# Changing side chains on a minibinder for an Ignavibacteria protein

The target is a dinitrogenase iron-molybdenum cofactor biosynthesis domain-containing protein from Ignavibacteria.

Target sequence: MRRIAITVFHERVAPRLDSADNLILVTVDNGKIKSRELVLLREKDPLRKVDVIFKIKPDLLICGWLTKMCEYKLRHSNIKLIPWVQGNVENILSLCLENTVIEGSYYADKTLSELYSVK

Starting minibinder, 70 residues: MSEAIRRFRLRFLENELKFFSDAIKVAGKKLIENIEINKDEEKIKYYADLLAKAIKFYSLTLEAYKEIKQ

The predicted pose of the binder on its target:
Amino acid sequence: MRRIAITVFHERVAPRLDSADNLILVTVDNGKIKSRELVLLREKDPLRKVDVIFKIKPDLLICGWLTKMCEYKLRHSNIKLIPWVQGNVENILSLCLENTVIEGSYYADKTLSELYSVK
Amino acid sequence: MSEAIRRFRLRFLENELKFFSDAIKVAGKKLIENIEINKDEEKIKYYADLLAKAIKFYSLTLEAYKEIKQ
């Protein structure tokens, strides 16, 4: 059983972790989604917002861009961080189930680029 | 920061700027439509909030873009 957290803005990955107001927590077992939970990130202070994420205890956090301080704090934790992800949350989640989400690399493949497209 | 990383991050931010620019246009148009035609208070509040948040994210994204572009 794996817990995947994604900071969100409506149906998209929130552009900036530090300013995200919502997080979706997805529980996955044997490649199947068992639950989705919308979590309000009421804390406005970026570092305290990261503390809320620590209390949630996800195995994986997917987010957009973030400040160096938030990144530092997350990378010194047990949470796996995949930052600099953009696009539709459900499409990103499907890629997570297939283990194809790219960790903040410059070269998103064509599939990820299509998922990041704005209509 | 490597040049490859820099180019990827600039492209990321450009894509977000395009998205939020479009979101501002749509939310603004829908807000005006609901004020002038539908007179729907709930939709006025919804699109006003959406517009405000889209402007906020556009501004934050532009700041990051300018910092990396230098």
């Amino acid at each position: 059983m794996r817990r995947i957290a994604i900071t969100v803005f409506h149906e998209r990955v929130a552009p900036r972790l530090d300013s995200a107001d919502n997080l979706i927590l997805v529980t996955v077992d044997n490649g199947k989604i068992k639950s989705r939970e919308l979590v309000l990130l009421r804390e406005k202070d970026p570092l305290r917002k990261v503390d809320v994420i620590f209390k949630i205890k996800p195995d994986l956090l997917i987010c957009g861009w973030l400040t160096k301080m938030c990144e530092y704090k997350l990378r010194h934790s047990n949470i796996k961080l995949i930052p600099w992800v953009q696009g539709n949350v459900e499409n990103i989640l499907s890629l997570c189930l297939e283990n194809t989400v790219i960790e903040g690399s410059y070269y998103a493949d064509k599939t990820l680029s299509e998922l990041y497209s704005v209509k | 920061m490597s040049e490859a990383i820099r180019r990827f991050r600039l492209r990321f931010l450009e894509n977000e700027l395009k998205f939020f620019s479009d979101a501002i246009k749509v939310a603004g148009k829908k807000l005006i439509e609901n004020i002038e035609i539908n007179k729907d208070e709930e939709k006025i509040k919804y699109y006003a909030d959406l517009l405000a948040k889209a402007i906020k994210f556009y501004s934050l994204t532009l700041e990051a873009y300018k910092e990396i572009k230098q």

All structures and binding outcomes here are computed, and none is measured in the lab.

## The site

The starting binder lays two helices against a surface made mostly of target loops. On helix 1, binder Phe12 sits among target Gly64, Trp65, Trp84, Val85 and Gln86, with binder Arg9 and Leu13 also resting on that Trp84. Binder Glu16 forms a salt bridge with target Arg12 and, like binder Asn15, a hydrogen bond with target Gln86.

On helix 2, binder Tyr46 and Leu50 meet target His10, while binder Phe57 covers target Phe9, Pro15 and Ser19. Each variant is made from the running best and compared with it, beginning with this design.

## I68G

All told, the I68G variant is predicted to bind the target far more weakly. Binder Ile68, near the end of helix 2, only grazes target Trp84, yet with glycine the binder cannot be placed reliably. So small a contact hardly explains the loss. Glycine favors flexibility and may loosen the helix or its packing within the binder.

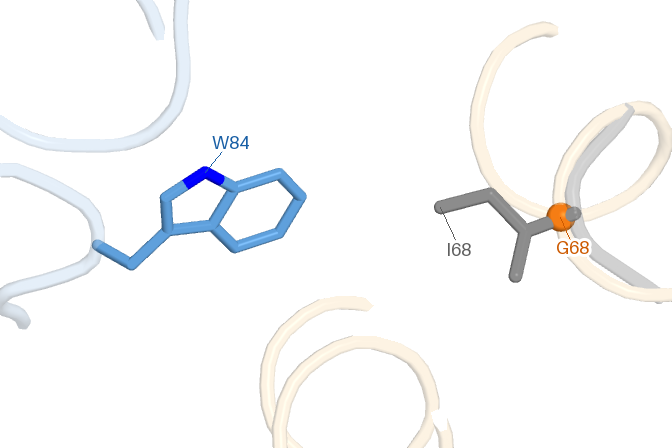
I68G beside target Trp84, overlaid on the earlier pose, with the old side chain in gray, the new residue in orange and target residues in blue. The close-ups each come from a single predicted structure, whose polar contacts are dashed; the text goes by what most predictions agree on, which may be fewer bonds.

## E16F

The predicted binding outcome for E16F, with the running best as the point of comparison, is a large loss. Binder Glu16 on helix 1 pairs with target Arg12, hydrogen-bonds to Gln86 and lies against Pro15. Phenylalanine can supply neither polar interaction, which probably explains why no dependable complex emerges.

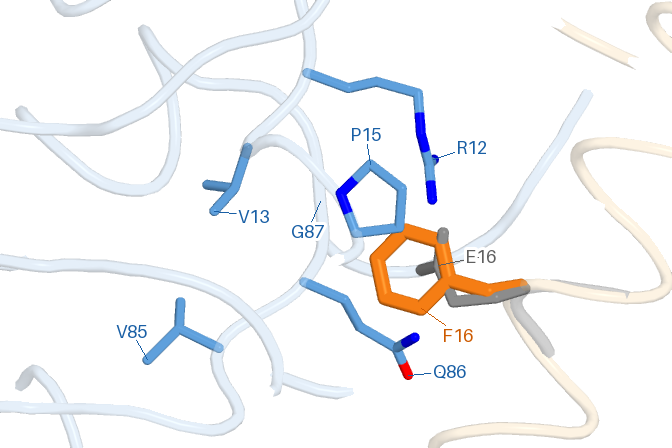
E16F overlaid on the earlier pose, near target Arg12, Pro15 and Gln86.

## E16D

It seems from the prediction that the E16D variant binds the target less strongly than the running best. Aspartate keeps the salt bridge to target Arg12 and the hydrogen bond to Gln86, but no longer touches Pro15. It is one methylene shorter than glutamate, so the result suggests that length matters here as well as charge.

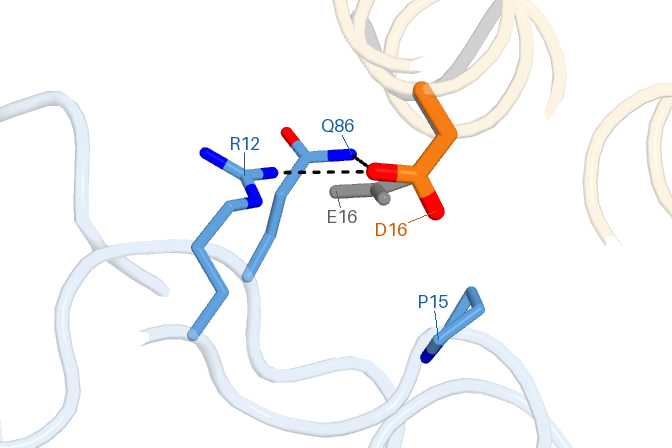
E16D with target Arg12, Pro15 and Gln86.

## F12M

Basically, F12M pushes predicted binding sharply downward. Binder Phe12 nestles against target Gly64, Trp65, Trp84, Val85 and Gln86, and also makes a backbone hydrogen bond to Gln86. With methionine, the binder's placement becomes uncertain. A flexible hydrophobic chain appears to be a poor substitute for a flat, rigid ring beside these tryptophans.

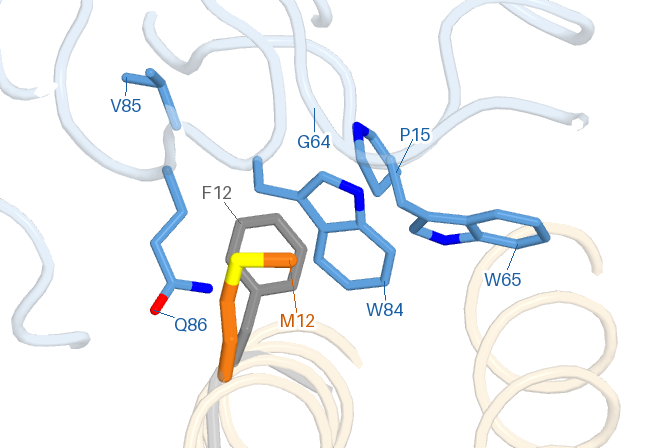
F12M overlaid on the earlier pose, among target Gly64, Trp65, Trp84, Val85 and Gln86.

## F19W

When F19W is applied, contact with the target is expected to strengthen. Binder Phe19 on helix 1 touches only target Arg12, whereas the larger tryptophan also reaches Phe9, Leu112 and Leu115. Elsewhere, binder Asp22, Val26 and Tyr46 pick up target Leu112, Tyr116 and Val118, respectively.

The interface thus spreads onto the target's C-terminal segment. The gain may come from this wider footprint as a whole, and not necessarily from the new ring's own contacts. F19W is carried forward as the running best.

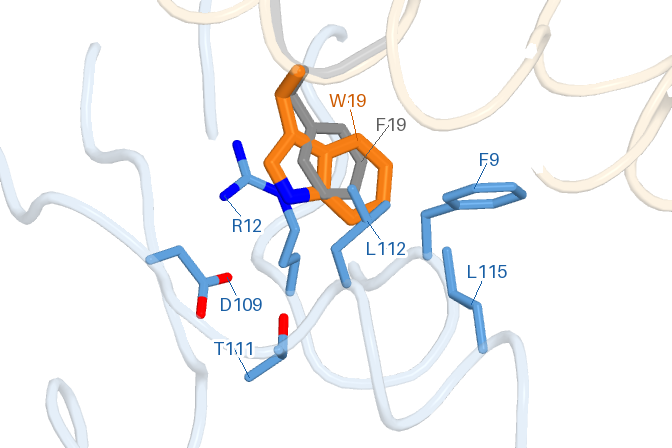
F19W with target Phe9, Arg12, Leu112 and Leu115, the old binder overlaid on the new pose.

## E16R

With E16R, predicted binding weakens greatly. The change puts a positive side chain where binder Glu16 pairs with the positive target Arg12, and the variant finds no convincing way to dock. Trading a salt bridge for charge repulsion is a likely cause.

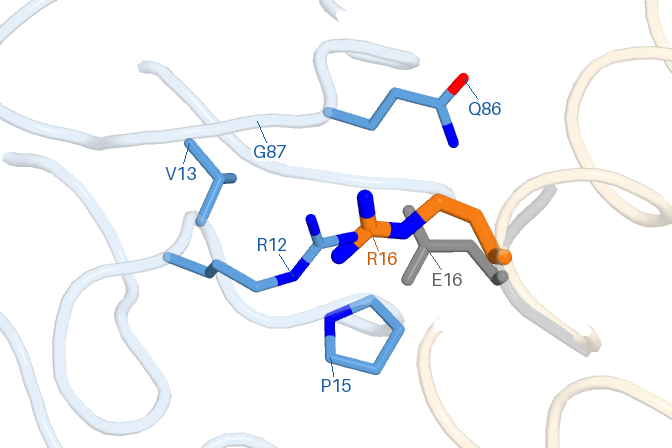
E16R overlaid on the earlier pose, near target Arg12, Pro15 and Gln86.

## F57W

All told, the F57W variant is predicted to bind the target more weakly. Binder Phe57 on helix 2 lies against target Phe9, Pro15 and Ser19. Tryptophan keeps these partners and adds target Ala14, Arg16 and Ala20, while binder Leu60 loses its contact with that Arg16. The larger ring may crowd a spot that phenylalanine already fills. Touching more residues does not guarantee a better fit.

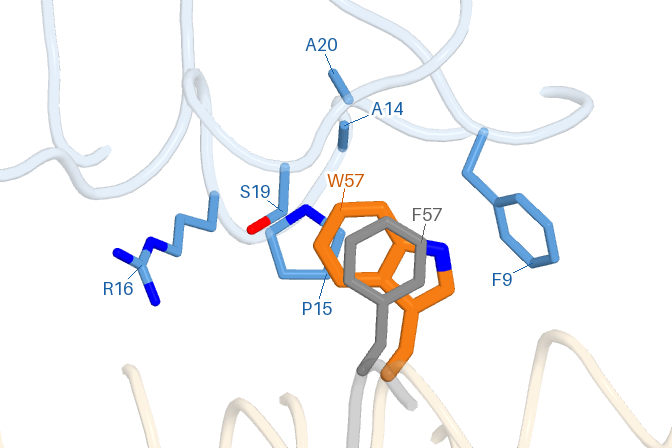
F57W with target Phe9, Ala14, Pro15, Arg16, Ser19 and Ala20.

## F12K

Against the running best, the computed binding outcome for F12K is a heavy loss. Lysine replaces the binder's aromatic ring beside target Trp65, Trp84 and Val85, and no trustworthy bound arrangement remains. It probably lacks the shape this patch favors, and its charge would be costly to bury there.

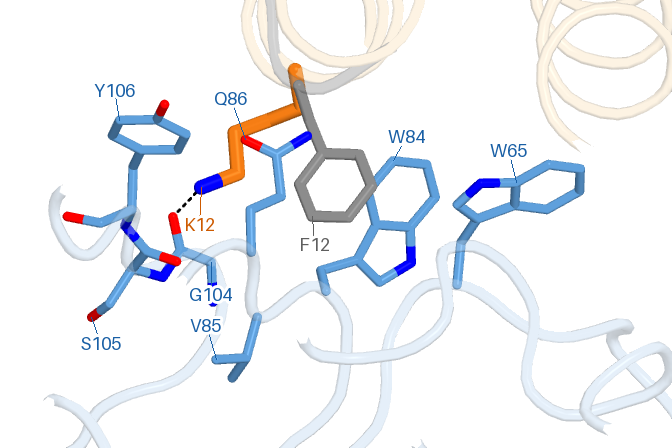
F12K near target Trp65, Trp84, Val85 and Gln86.

## F12S

It seems that the modelled F12S variant binds the target far less strongly than the running best. The binder adopts a different pose, in which Ser12 touches target Phe9 and none of the partners of binder Phe12. Small, polar serine presumably cannot fill the space left by the ring. Together with methionine and lysine, it points to binder Phe12 as an anchor for the pose.

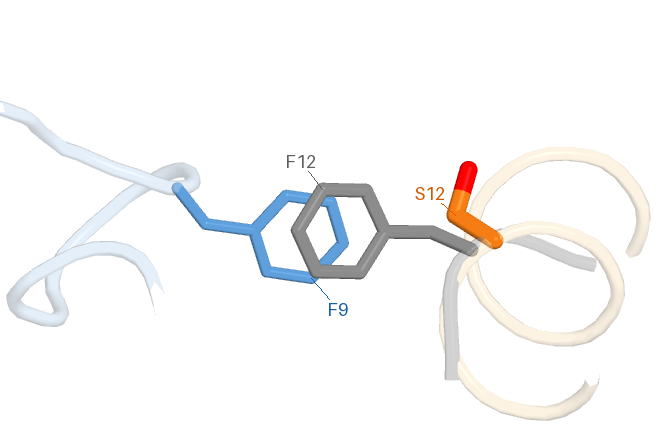
F12S beside target Phe9, the old binder overlaid on the new pose.

## W19M

Basically, W19M leaves predicted binding about where it is. Methionine keeps the contact with target Arg12 but gives up those that binder Trp19 makes with target Phe9, Leu112 and Leu115. Meanwhile, binder Ala23 takes over from Val26 against target Tyr116, and binder Tyr47 meets target Val118 and hydrogen-bonds to its backbone.

These contacts may compensate, which suggests that the target's C-terminal segment can be held in more than one way. The running best keeps Trp19.

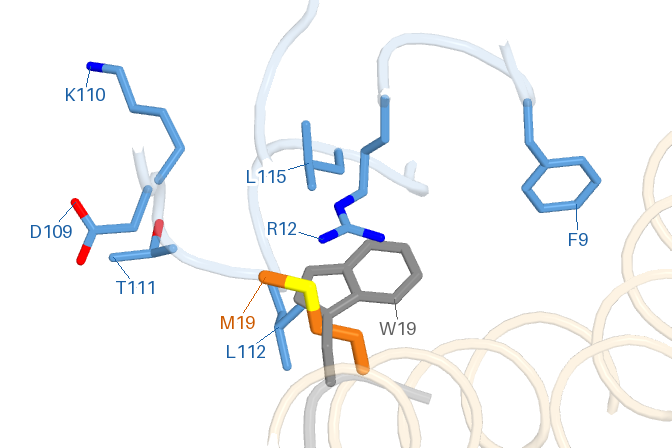
W19M with target Phe9, Arg12, Leu112 and Leu115.

## T61I

When T61I is applied, the modelled hold on the target strengthens. Binder Thr61 on helix 2 just brushes target Pro15 and Trp65, while isoleucine settles against both. Isoleucine is beta-branched like threonine, but larger and without a hydroxyl, so it plausibly suits these nonpolar rings better.

The gain comes even though binder Leu13 loses contact with target Trp84, and binder Leu60 with target Arg16. The running best becomes F19W/T61I.

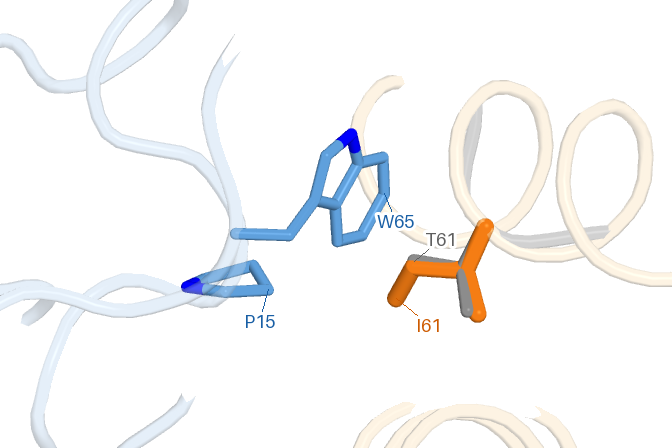
T61I with target Pro15 and Trp65, the old binder overlaid on the new pose.

## E16F on the F19W/T61I background

With E16F on this background, predicted binding again weakens drastically. Binder Glu16 still links target Arg12 and Gln86 and touches Pro15, and replacing it leaves the binder without a reliable position. The packing added elsewhere apparently cannot make up for these polar interactions.

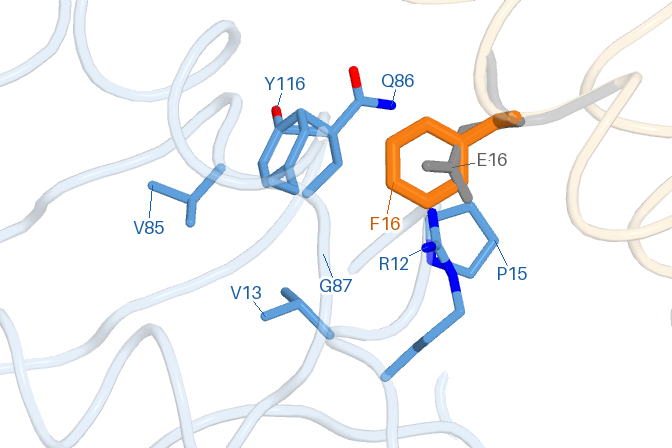
E16F overlaid on the F19W/T61I pose, near target Arg12, Pro15, Gln86 and Tyr116.

## F8N

All told, the F8N variant is predicted to bind about as well as the running best. Binder Phe8 on helix 1 leans on target Trp84, whereas asparagine makes no lasting contact with the target. Unlike binder Phe12, which touches the same tryptophan, this ring seems dispensable. The change is not kept.

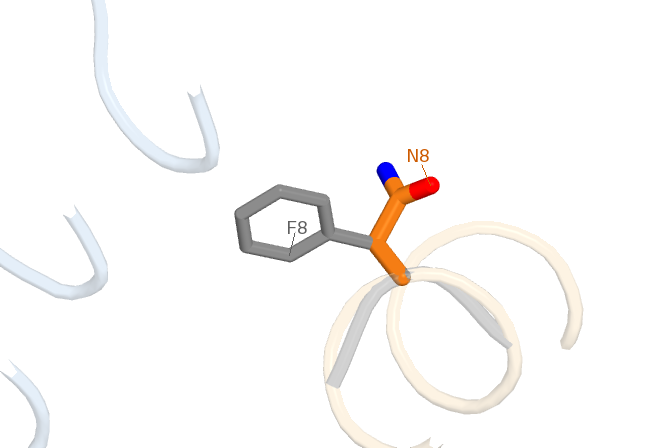
F8N with the old binder overlaid on the new pose and no target residue close enough to draw.

## F8M

The predicted binding outcome for F8M, relative to the running best, is a wash. Methionine preserves the contact with target Trp84 and also touches Gly104. Aromatic, polar and flexible nonpolar side chains all fare similarly, so binder position 8 appears to contribute little. Phenylalanine stays there.

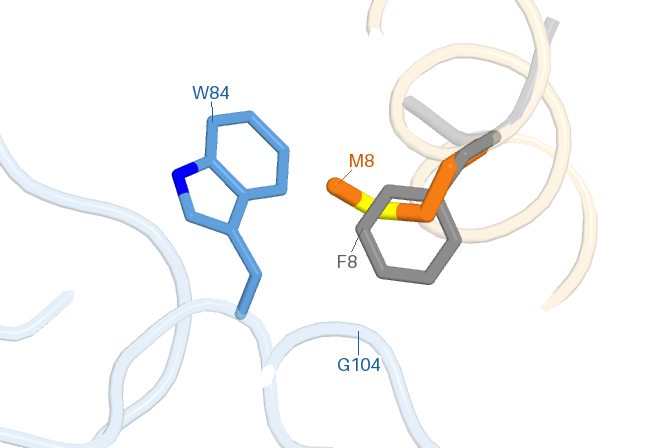
F8M with target Trp84 and Gly104, the old binder overlaid on the new pose.

## F57V

It seems from the computation that the F57V variant binds far less strongly than the running best. Valine still touches target Phe9 and Pro15 but does not reach Ser19. It covers less surface than phenylalanine and is less favorable in a helix, and either could contribute. Since tryptophan also falls short, binder position 57 appears to favor a ring of phenylalanine's size.

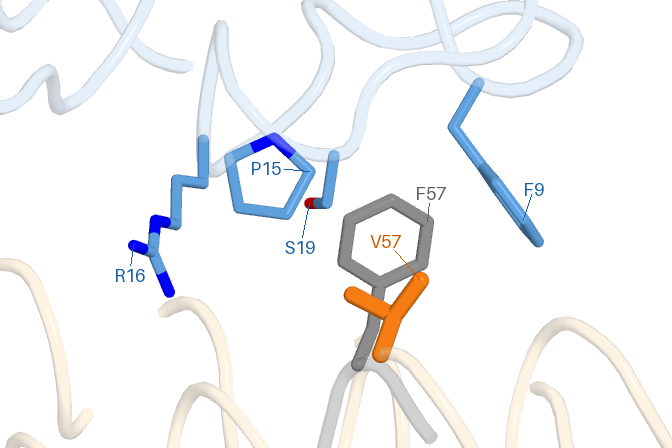
F57V with target Phe9, Pro15, Arg16 and Ser19.

## R9G

Basically, R9G pushes modelled binding steeply downward. Binder Arg9 on helix 1 lies against target Trp84. With glycine the pose shifts, and the residue only skims target Phe9. Binder Phe12 loses its backbone hydrogen bond to target Gln86, and binder Trp19 and Leu50 part from target Phe9 and His10, respectively.

Arginine's long side chain may brace the binder against the tryptophan, and glycine may also destabilize the helix. This variant cannot separate the two effects.

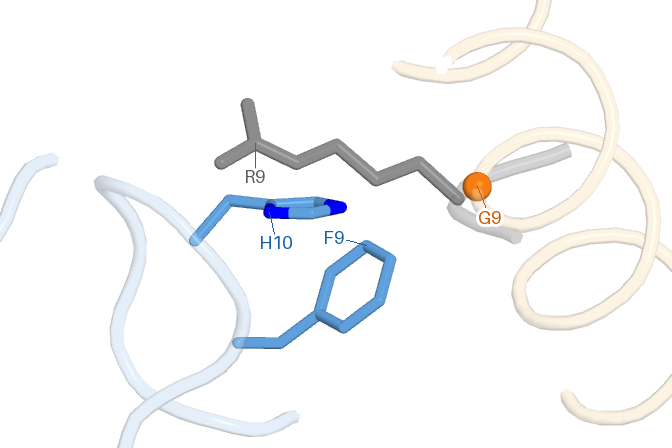
R9G with target Phe9 and His10, the old binder overlaid on the new pose.

## A64K

When A64K is applied, binding to the target is expected to strengthen. Binder position 64 on helix 2 touches target Trp65 both before and after the change. Lysine can lay a long aliphatic stem along an indole and bring a positive charge near its face, which may account for the gain.

Binder Leu13 also regains target Trp84, while binder Phe12 loses target Gly64, so the contacts do not single out one cause. The running best becomes F19W/T61I/A64K.

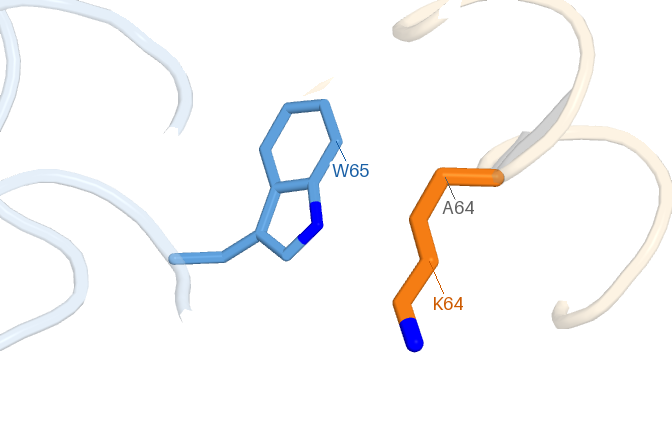
A64K beside target Trp65, the old binder overlaid on the new pose.

## R11E

With R11E, predicted binding holds about steady. Neither arginine nor glutamate at binder position 11 on helix 1 touches the target consistently. That is probably why a charge reversal is tolerated here, in contrast to binder position 16. The change is not carried forward.

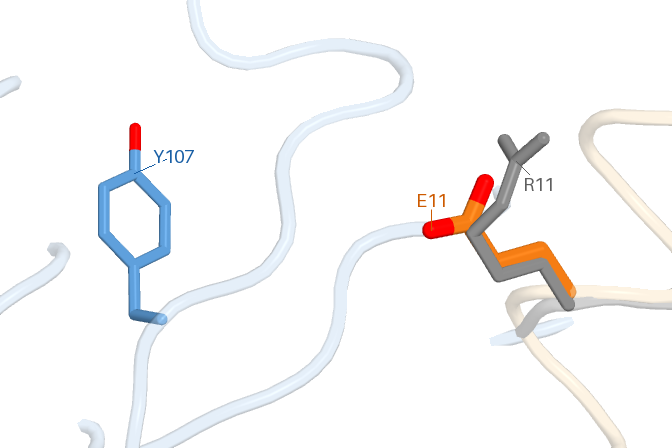
R11E with target Tyr107.

## The resulting design

The best design overall is F19W/T61I/A64K, which is predicted to bind far more strongly than the starting minibinder.

Final sequence: MSEAIRRFRLRFLENELKWFSDAIKVAGKKLIENIEINKDEEKIKYYADLLAKAIKFYSLILEKYKEIKQ

Binder Phe12, Glu16 and Phe57 remain at the heart of the modelled interface, and binder Ile61 and Lys64 both lie against target Trp65. The footprint also takes in the target's C-terminal segment. Binder Trp19 meets target Leu112 and Leu115, binder Val26, Lys30 and Tyr47 touch target Tyr116, and binder Tyr47 hydrogen-bonds to the backbone of target Leu115 and Tyr116.

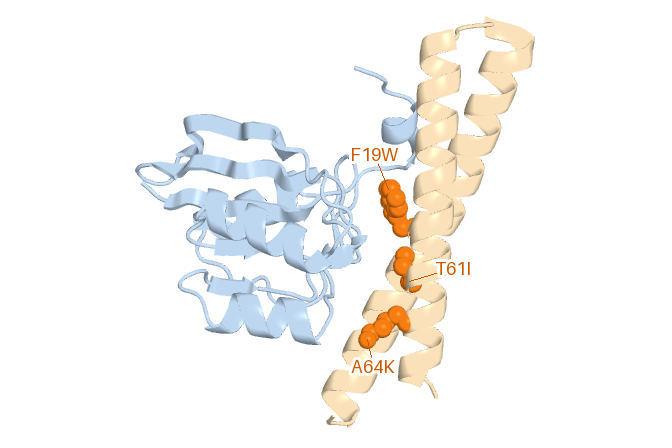
The whole final complex, with the target in pale blue, the binder in pale orange and the F19W/T61I/A64K side chains as orange spheres.

## What this target wants from a binder

The predictions favor an interface carried by binder positions 12, 16 and 57. Position 12 calls for phenylalanine against target Trp84, Val85 and Gln86. Position 16 calls for glutamate, which engages target Arg12 and Gln86 and is long enough to touch Pro15. Position 57 does best with phenylalanine over target Phe9, Pro15 and Ser19.

Around this core, the predictions favor binder Arg9 on target Trp84, binder Ile61 on target Pro15 and Trp65, and binder Lys64 on target Trp65. Tryptophan and methionine serve about equally at binder position 19, each in a design that engages the target's C-terminal segment. Binder positions 8 and 11 tolerate the changes tried.

The predictions argue against removing the ring at binder position 12, shortening the acid or losing its negative charge at 16, and going larger or smaller at 57. They also disfavor glycine at binder positions 9 and 68, even though the latter makes very little contact with the target.